The surface this nanobody covers is built from helices and loops, with a cluster of glutamates beside a patch of glutamine, tryptophan and valine side chains. It belongs to a methylated-DNA-[protein]-cysteine S-methyltransferase DNA binding domain-containing protein from a Gemmatimonadaceae bacterium. Nothing here has been assayed: all structures and effects on binding are model predictions.

Target: MPDHTVDSILDTLATQRQRATYAAVAGVVNTAPRTLMQGRPRDPHHSWIVSKRTGQPTGYPDDQVAAELTERPEILGSREELLTWLSQVQ

Starting binder: QVKLQESGGGLVQPGGSLRLSCASSVPISSFWYMGWYRQAPGKQRELVAGIFVSGRTNYADSVKGRFTISRDDAKNTVFLQMNSLTTEDTAVYYCNARGFVNNRQEDYWGQGTQVTVSS

Computed backbone of the complex, before any changes:
Amino acid sequence: MPDHTVDSILDTLATQRQRATYAAVAGVVNTAPRTLMQGRPRDPHHSWIVSKRTGQPTGYPDDQVAAELTERPEILGSREELLTWLSQVQ
Amino acid sequence: QVKLQESGGGLVQPGGSLRLSCASSVPISSFWYMGWYRQAPGKQRELVAGIFVSGRTNYADSVKGRFTISRDDAKNTVFLQMNSLTTEDTAVYYCNARGFVNNRQEDYWGQGTQVTVSS
Repeated sequence: MPDHTVDSILDTLATQRQRATYAAVAGVVNTAPRTLMQGRPRDPHHSWIVSKRTGQPTGYPDDQVAAELTERPEILGSREELLTWLSQVQ
Repeated sequence: QVKLQESGGGLVQPGGSLRLSCASSVPISSFWYMGWYRQAPGKQRELVAGIFVSGRTNYADSVKGRFTISRDDAKNTVFLQMNSLTTEDTAVYYCNARGFVNNRQEDYWGQGTQVTVSS
């Protein structure tokens, strides 16, 4: 089984106040970026996965984006970057 | 106990070049991101350039094409090559690294090195 799920990655990103792109997360969990968040609510906890182009979560109302979203300007942008980051948290 | 030490700052004429170094007391592969920030008098500290452990880089718009960040993992050092300097680049330059302590993201900072661009 993979060591990471969308939910475990979101928990870690939210706890660390760190953004990652849809492509980075999709690469880690082996799914398509377009469908990565299907069926998940658009609330502040889920807002840490963002578009590479905008740095913002797609289709969220402004009041459902985490208030601290842009506190860290760097965004984890690839499977390799996110895997390395996740390994260092532990 | 992580120590970051900057060097290479100084006085330079407009149009000149400087190369900053940031030596780390631990392997820089321990950090998922390292970068350079600068602070001019009366201004907020701003990102200048950063480099991910992957080698991917990012730059402030004001320095794109003039500055180049690089890393040498064998030397535990990150460099900032600064070309075509202008007086607006005058600032204290700080090395920054991102890692984790007790499962929380932490920033490490050097003491800073002064860069002064003046006739």

Numbering is sequential along each chain, not by an antibody scheme. Each mutant is built on the current lead, initially the starting binder.

The mutant p.Phe100Tyr adds a hydroxyl to a CDR3 ring that rests against target Gln16, Trp85, Gln88 and Val89. The predicted verdict on binding is strongly unfavorable. No reliable pose emerges, so poor accommodation of the hydroxyl is only a guess.

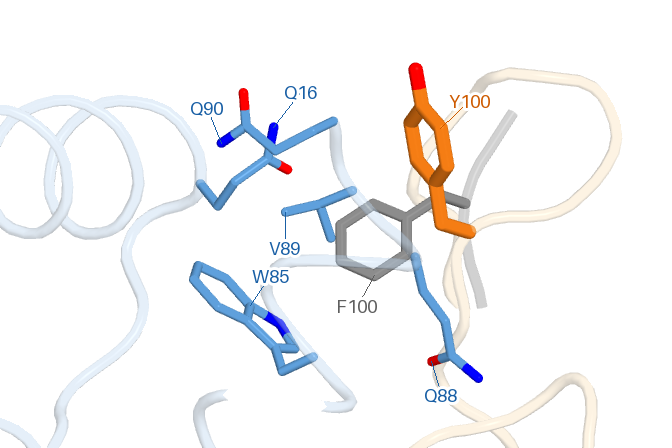
Binder p.Phe100Tyr near target Gln16, Trp85, Gln88 and Val89, with the old side chain gray, the new one orange and target residues blue. Throughout, dashed lines are the polar contacts of just the one model drawn; the text goes by what most predictions agree on, which may be fewer bonds.

In p.Tyr33Arg/p.Ser54Val/p.Phe100Ser, the outgoing Tyr33 (CDR1) touches target Glu74, Ser54 (CDR2) hydrogen-bonds to target Glu81, and Phe100 sits as before. Predicted binding is impaired. Arg33 gains a salt bridge to Glu74 and Val54 touches target Glu80 and Glu81, but Ser100 reaches only Gln88. Losing the ring's packing may contribute, though no substitution is isolated.

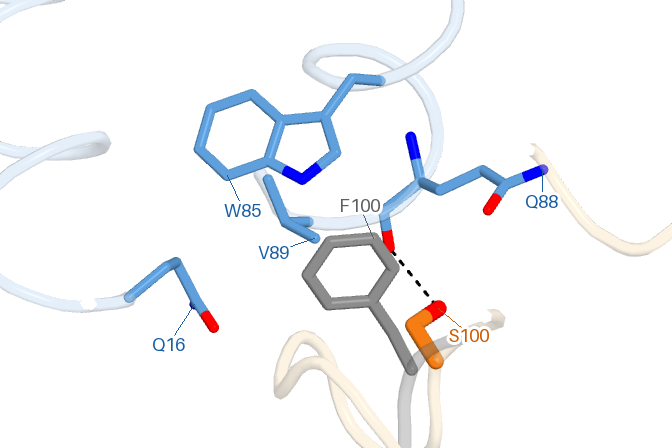
The p.Phe100Ser substitution with target Gln16, Trp85, Gln88 and Val89.

The mutant p.Tyr33Lys/p.Phe52Asp/p.Ser54Tyr alters Tyr33 and Ser54 again, along with Phe52, a CDR2 ring lying on target Glu74 and Glu81. It is predicted to underperform the current lead. The pose moves: Lys33 pairs with both glutamates, Tyr54 meets target Thr84, and Asp52 only grazes that threonine. An acid may be unwelcome here, but blame cannot be assigned.

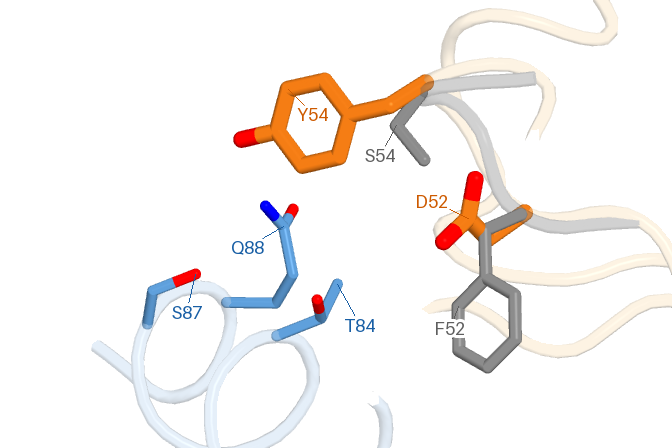
Substitutions p.Ser54Tyr and p.Phe52Asp near target Thr84, Ser87 and Gln88, with the old binder laid onto the new pose.

Ser30 in CDR1 just brushes target Gln88. With p.Ser30Ala, the binder is expected to grip about as well as before. Alanine makes the same marginal contact, suggesting the hydroxyl contributes little.

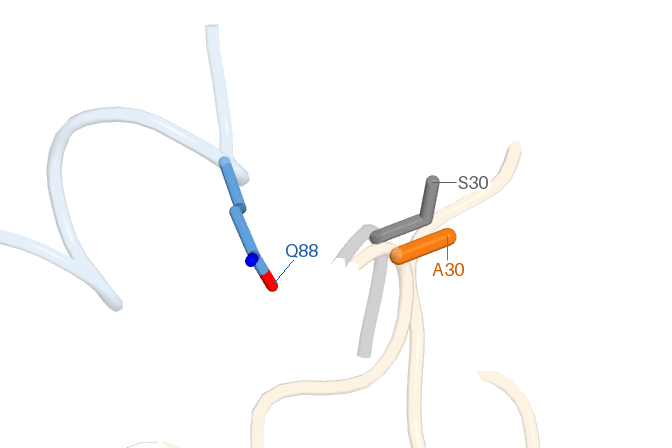
The p.Ser30Ala substitution beside target Gln88.

The mutant p.Ser54Glu replaces the serine bonded to target Glu81. Put simply, the binder is predicted to stick more tightly, and this becomes the current lead. Glu54 lies against target Glu80, Glu81 and Thr84 and hydrogen-bonds to Thr84, while binder Tyr37 loses its bond to target Glu74. The added reach and new bond seem to outweigh placing an acid among acids.

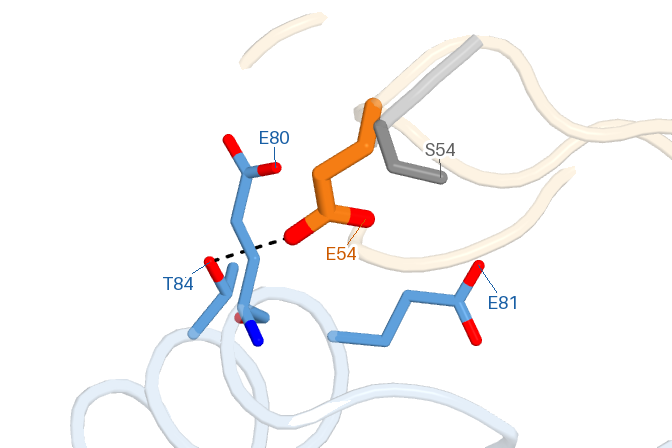
The p.Ser54Glu substitution with target Glu80, Glu81 and Thr84.

On this background, p.Phe100Tyr changes a ring still touching target Gln16, Trp85, Gln88 and Val89. The computed verdict is strongly unfavorable. Tyr100 keeps only Gln88, and nearby binder Gln105 loses hydrogen bonds to target Gln16 and Gln18. The hydroxyl may disturb how CDR3 settles.

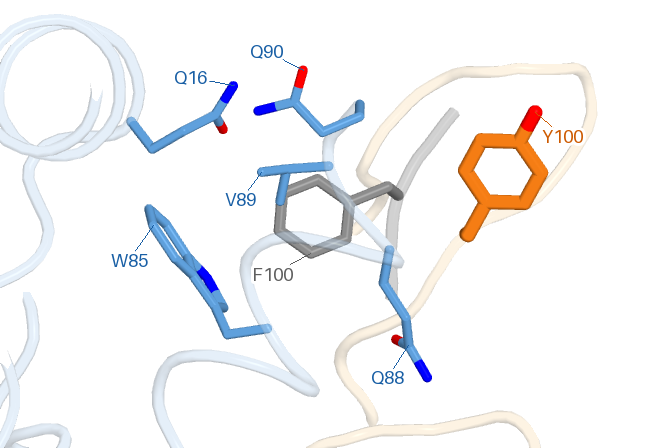
The p.Phe100Tyr substitution amid target Gln16, Trp85, Gln88 and Val89.

In p.Phe31Ile/p.Phe52Tyr/p.Arg98Lys, the outgoing Phe31 (CDR1) grazes target Gln88, Phe52 rests on target Glu81, and Arg98 (CDR3) forms a salt bridge with target Glu74 near the like-charged target Arg72. Modelled binding is improved, and all three substitutions enter the current lead. Ile31 has no stable contact, Tyr52 adds packing and a hydrogen bond to the backbone of target Ile75, and Lys98 keeps arginine's partners. This mutant cannot show which change helps.

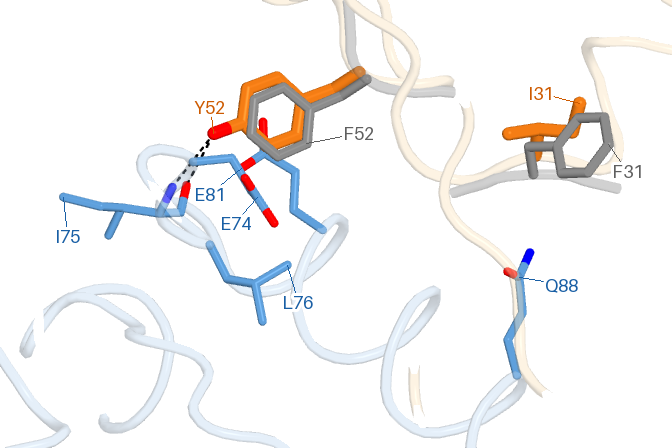
Substitutions p.Phe52Tyr and p.Phe31Ile with target Glu74, Ile75, Leu76, Glu81 and Gln88.

Taken alone, p.Tyr33Arg removes the ring lying on target Glu74. The mutant is predicted to fall far short of the current lead. Arg33 forms a salt bridge with Glu74, but binder Trp32, Leu47 and Tyr52 lose packing against target Gln18, Pro73 and Ile75, respectively. An exposed charge pair is perhaps a poor trade for a ring that supports its neighbors.

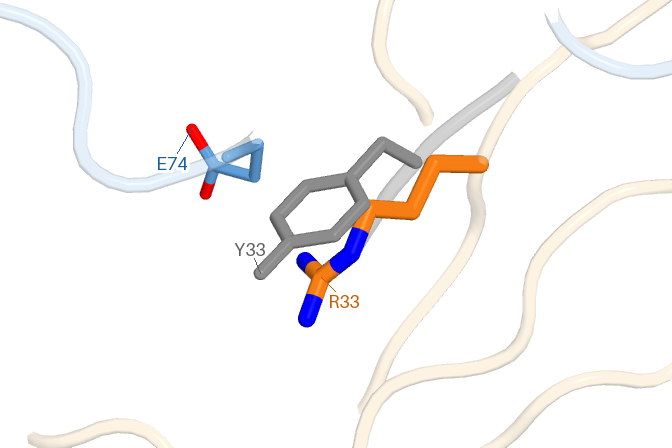
The p.Tyr33Arg substitution beside target Glu74.

In the current lead, Phe100 contacts target Trp85, Gln88 and Val89. With p.Phe100Tyr, the binder is expected to grip far worse. Tyrosine keeps those partners this time, although binder Tyr52 slips off target Ile75 and Glu81. Local contacts do not explain the penalty, but its recurrence suggests that the site disfavors the hydroxyl.

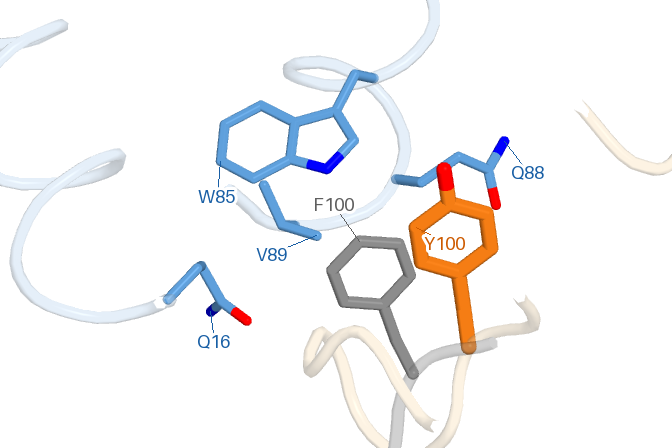
The p.Phe100Tyr substitution against target Gln16, Trp85, Gln88 and Val89.

The mutant p.Tyr33Asp puts a short acid where the ring meets target Glu74. In plain terms, predicted binding is much weaker, and no dependable pose is found. Repulsion may contribute, but arginine also fares badly, making loss of the ring the likelier shared cause.

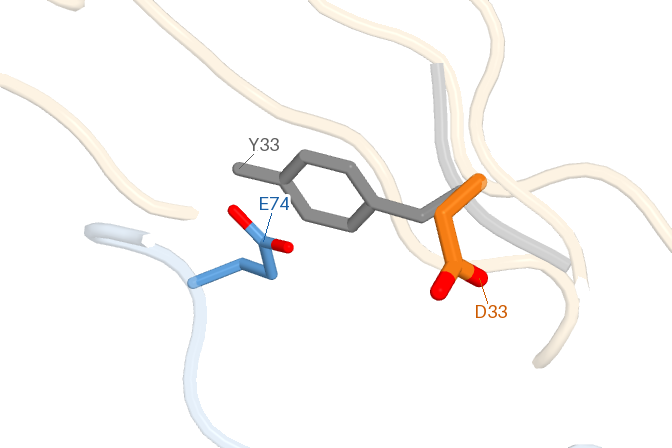
The p.Tyr33Asp substitution near target Glu74, laid onto the earlier design's pose.

The mutant p.Glu54Asp/p.Lys98Leu/p.Asp107Leu shortens the acid bonded to target Thr84 and replaces the CDR3 residues forming salt bridges with target Glu74 and Arg72. The predicted verdict is strongly unfavorable. The complex has no trustworthy pose. Leucine can make neither salt bridge and aspartate may not reach Thr84, but these effects cannot be separated.

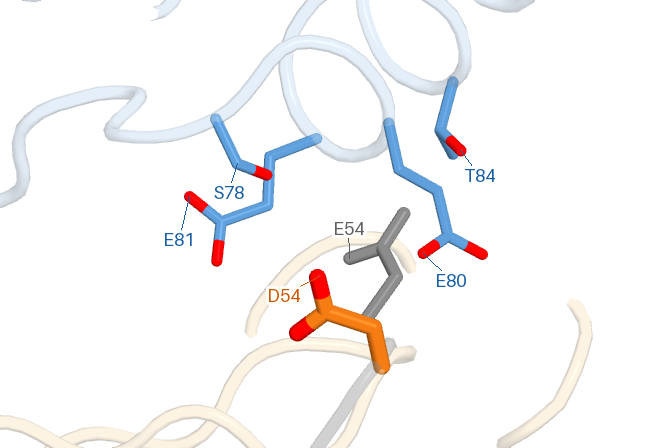
The p.Glu54Asp substitution near target Ser78, Glu80, Glu81 and Thr84, laid onto the earlier design's pose.

The substitution p.Asp107Glu lengthens the acid paired with target Arg72. Computed binding is impaired. The salt bridge survives, while binder Trp32 loses contact with target Gln18. Charge alone is apparently not enough; aspartate may give better spacing.

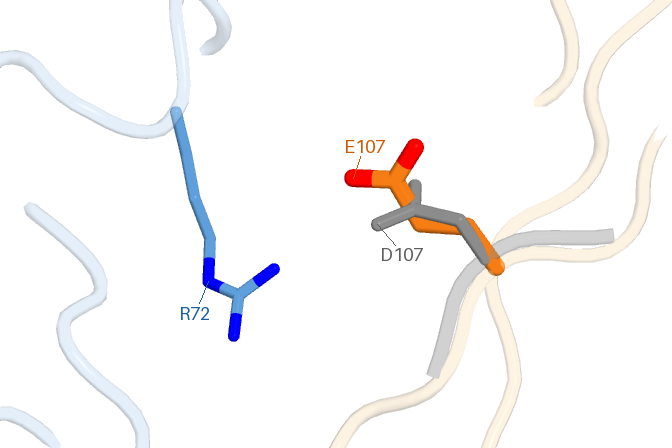
The p.Asp107Glu substitution beside target Arg72.

The mutant p.Tyr52Phe restores the original residue in place of a tyrosine that touches target Ile75 and Glu81 and bonds to the Ile75 backbone. It is predicted to outperform the current lead and takes its place. Phe52 gives up the hydrogen bond but adds target Leu76 to its packing, so a nonpolar ring seems to fit better. The earlier triple's gain therefore probably comes from Ile31, Lys98 or both.

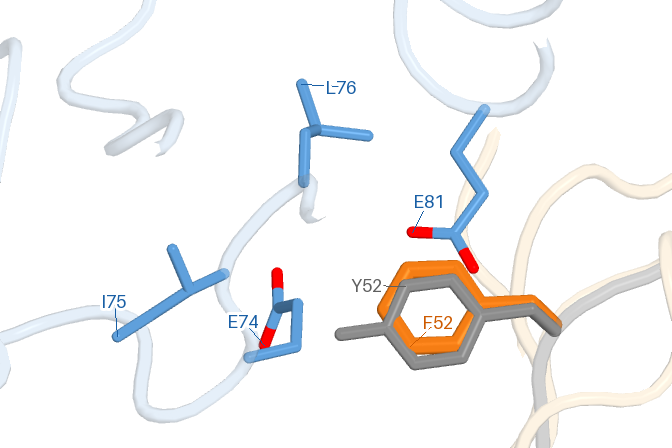
The p.Tyr52Phe substitution with target Glu74, Ile75, Leu76 and Glu81.

The substitution p.Phe52Leu exchanges that ring, seated on target Ile75, Leu76 and Glu81, for a branched side chain. The binder is expected to grip far worse. Leu52 touches target Glu81 and Thr84 instead, and binder Trp32 and Tyr33 come away from target Glu74. The site seems to need a broad, flat ring as well as hydrophobicity.

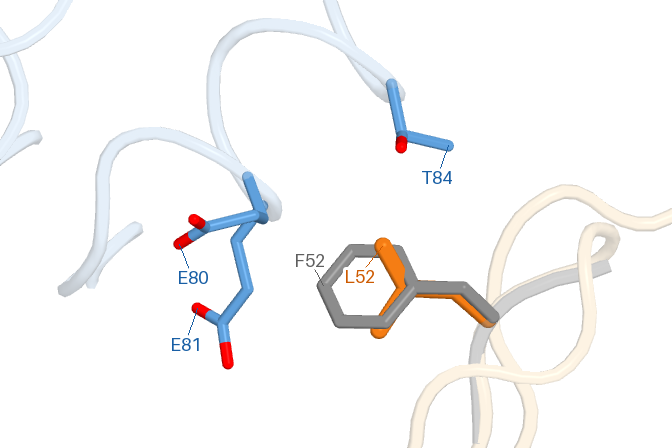
The p.Phe52Leu substitution near target Glu80, Glu81 and Thr84, with the old binder laid onto the new pose.

The mutant p.Ser30Leu alters a residue that now makes a backbone hydrogen bond with target Gln88. Put simply, the binder is predicted to stick much as before, and the current lead stays. Leu30 keeps the bond, which apparently needs no particular side chain.

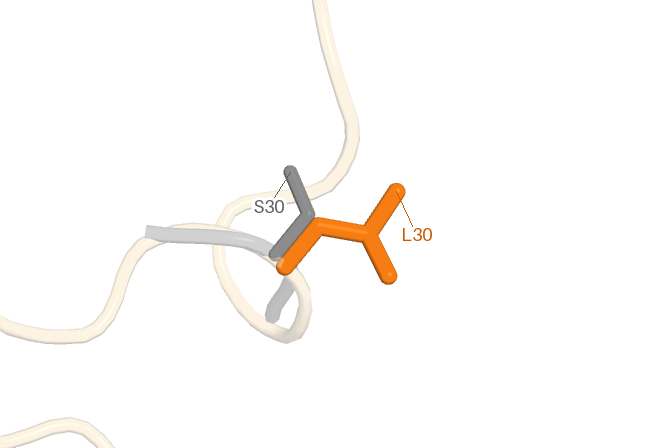
The p.Ser30Leu substitution, with no target residue close enough to draw.

The substitution p.Tyr33Phe removes the hydroxyl from the ring on target Glu74. The predicted verdict is neutral, and the change is not carried forward. Phe33 packs against the same glutamate, supporting the idea that the ring is what matters.

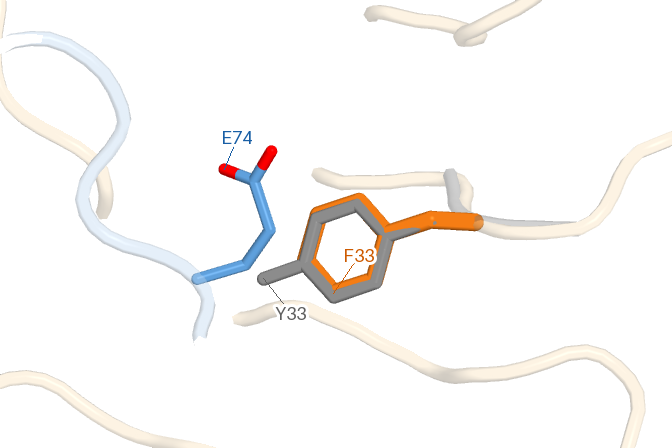
The p.Tyr33Phe substitution beside target Glu74.

The best design overall is p.Phe31Ile/p.Ser54Glu/p.Arg98Lys. It is predicted to bind far better than the starting binder, with a confidently modelled interface.

Final binder: QVKLQESGGGLVQPGGSLRLSCASSVPISSIWYMGWYRQAPGKQRELVAGIFVEGRTNYADSVKGRFTISRDDAKNTVFLQMNSLTTEDTAVYYCNAKGFVNNRQEDYWGQGTQVTVSS

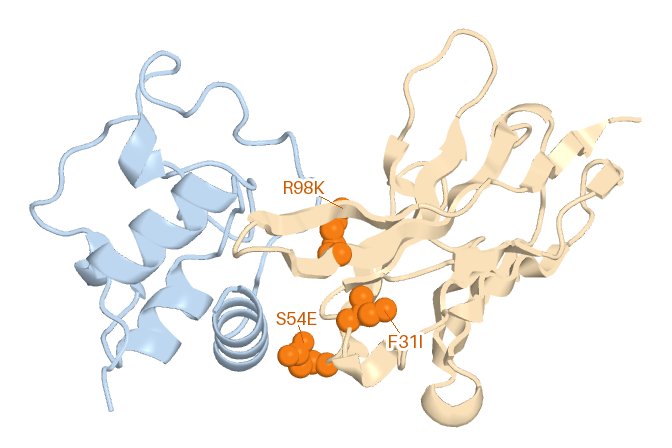
The whole final complex, target pale blue and binder pale orange, with side chains that differ from the start as orange spheres.

The predictions favor aromatic packing on this target, acidic though it is. Binder position 100 wants phenylalanine against target Trp85, Gln88 and Val89. Position 52 prefers phenylalanine against target Ile75, Leu76 and Glu81, and position 33 takes tyrosine or phenylalanine over target Glu74. Among polar residues, they favor glutamate at 54, reaching target Thr84, and aspartate at 107, facing target Arg72. Ile31 and Lys98 are supported only jointly, and the Lys98 salt bridge is absent from the final model. Position 30 accepts serine, alanine or leucine. Binder Trp32, Arg56, Asn103 and Gln105 also carry the modelled interface but are untested.

The changes the predictions disfavor are a hydroxyl on ring 100, loss of the ring at 52, a charge at 33 and a longer acid at 107. An extra salt bridge or hydrogen bond is a poor guide here when it costs a well-seated ring.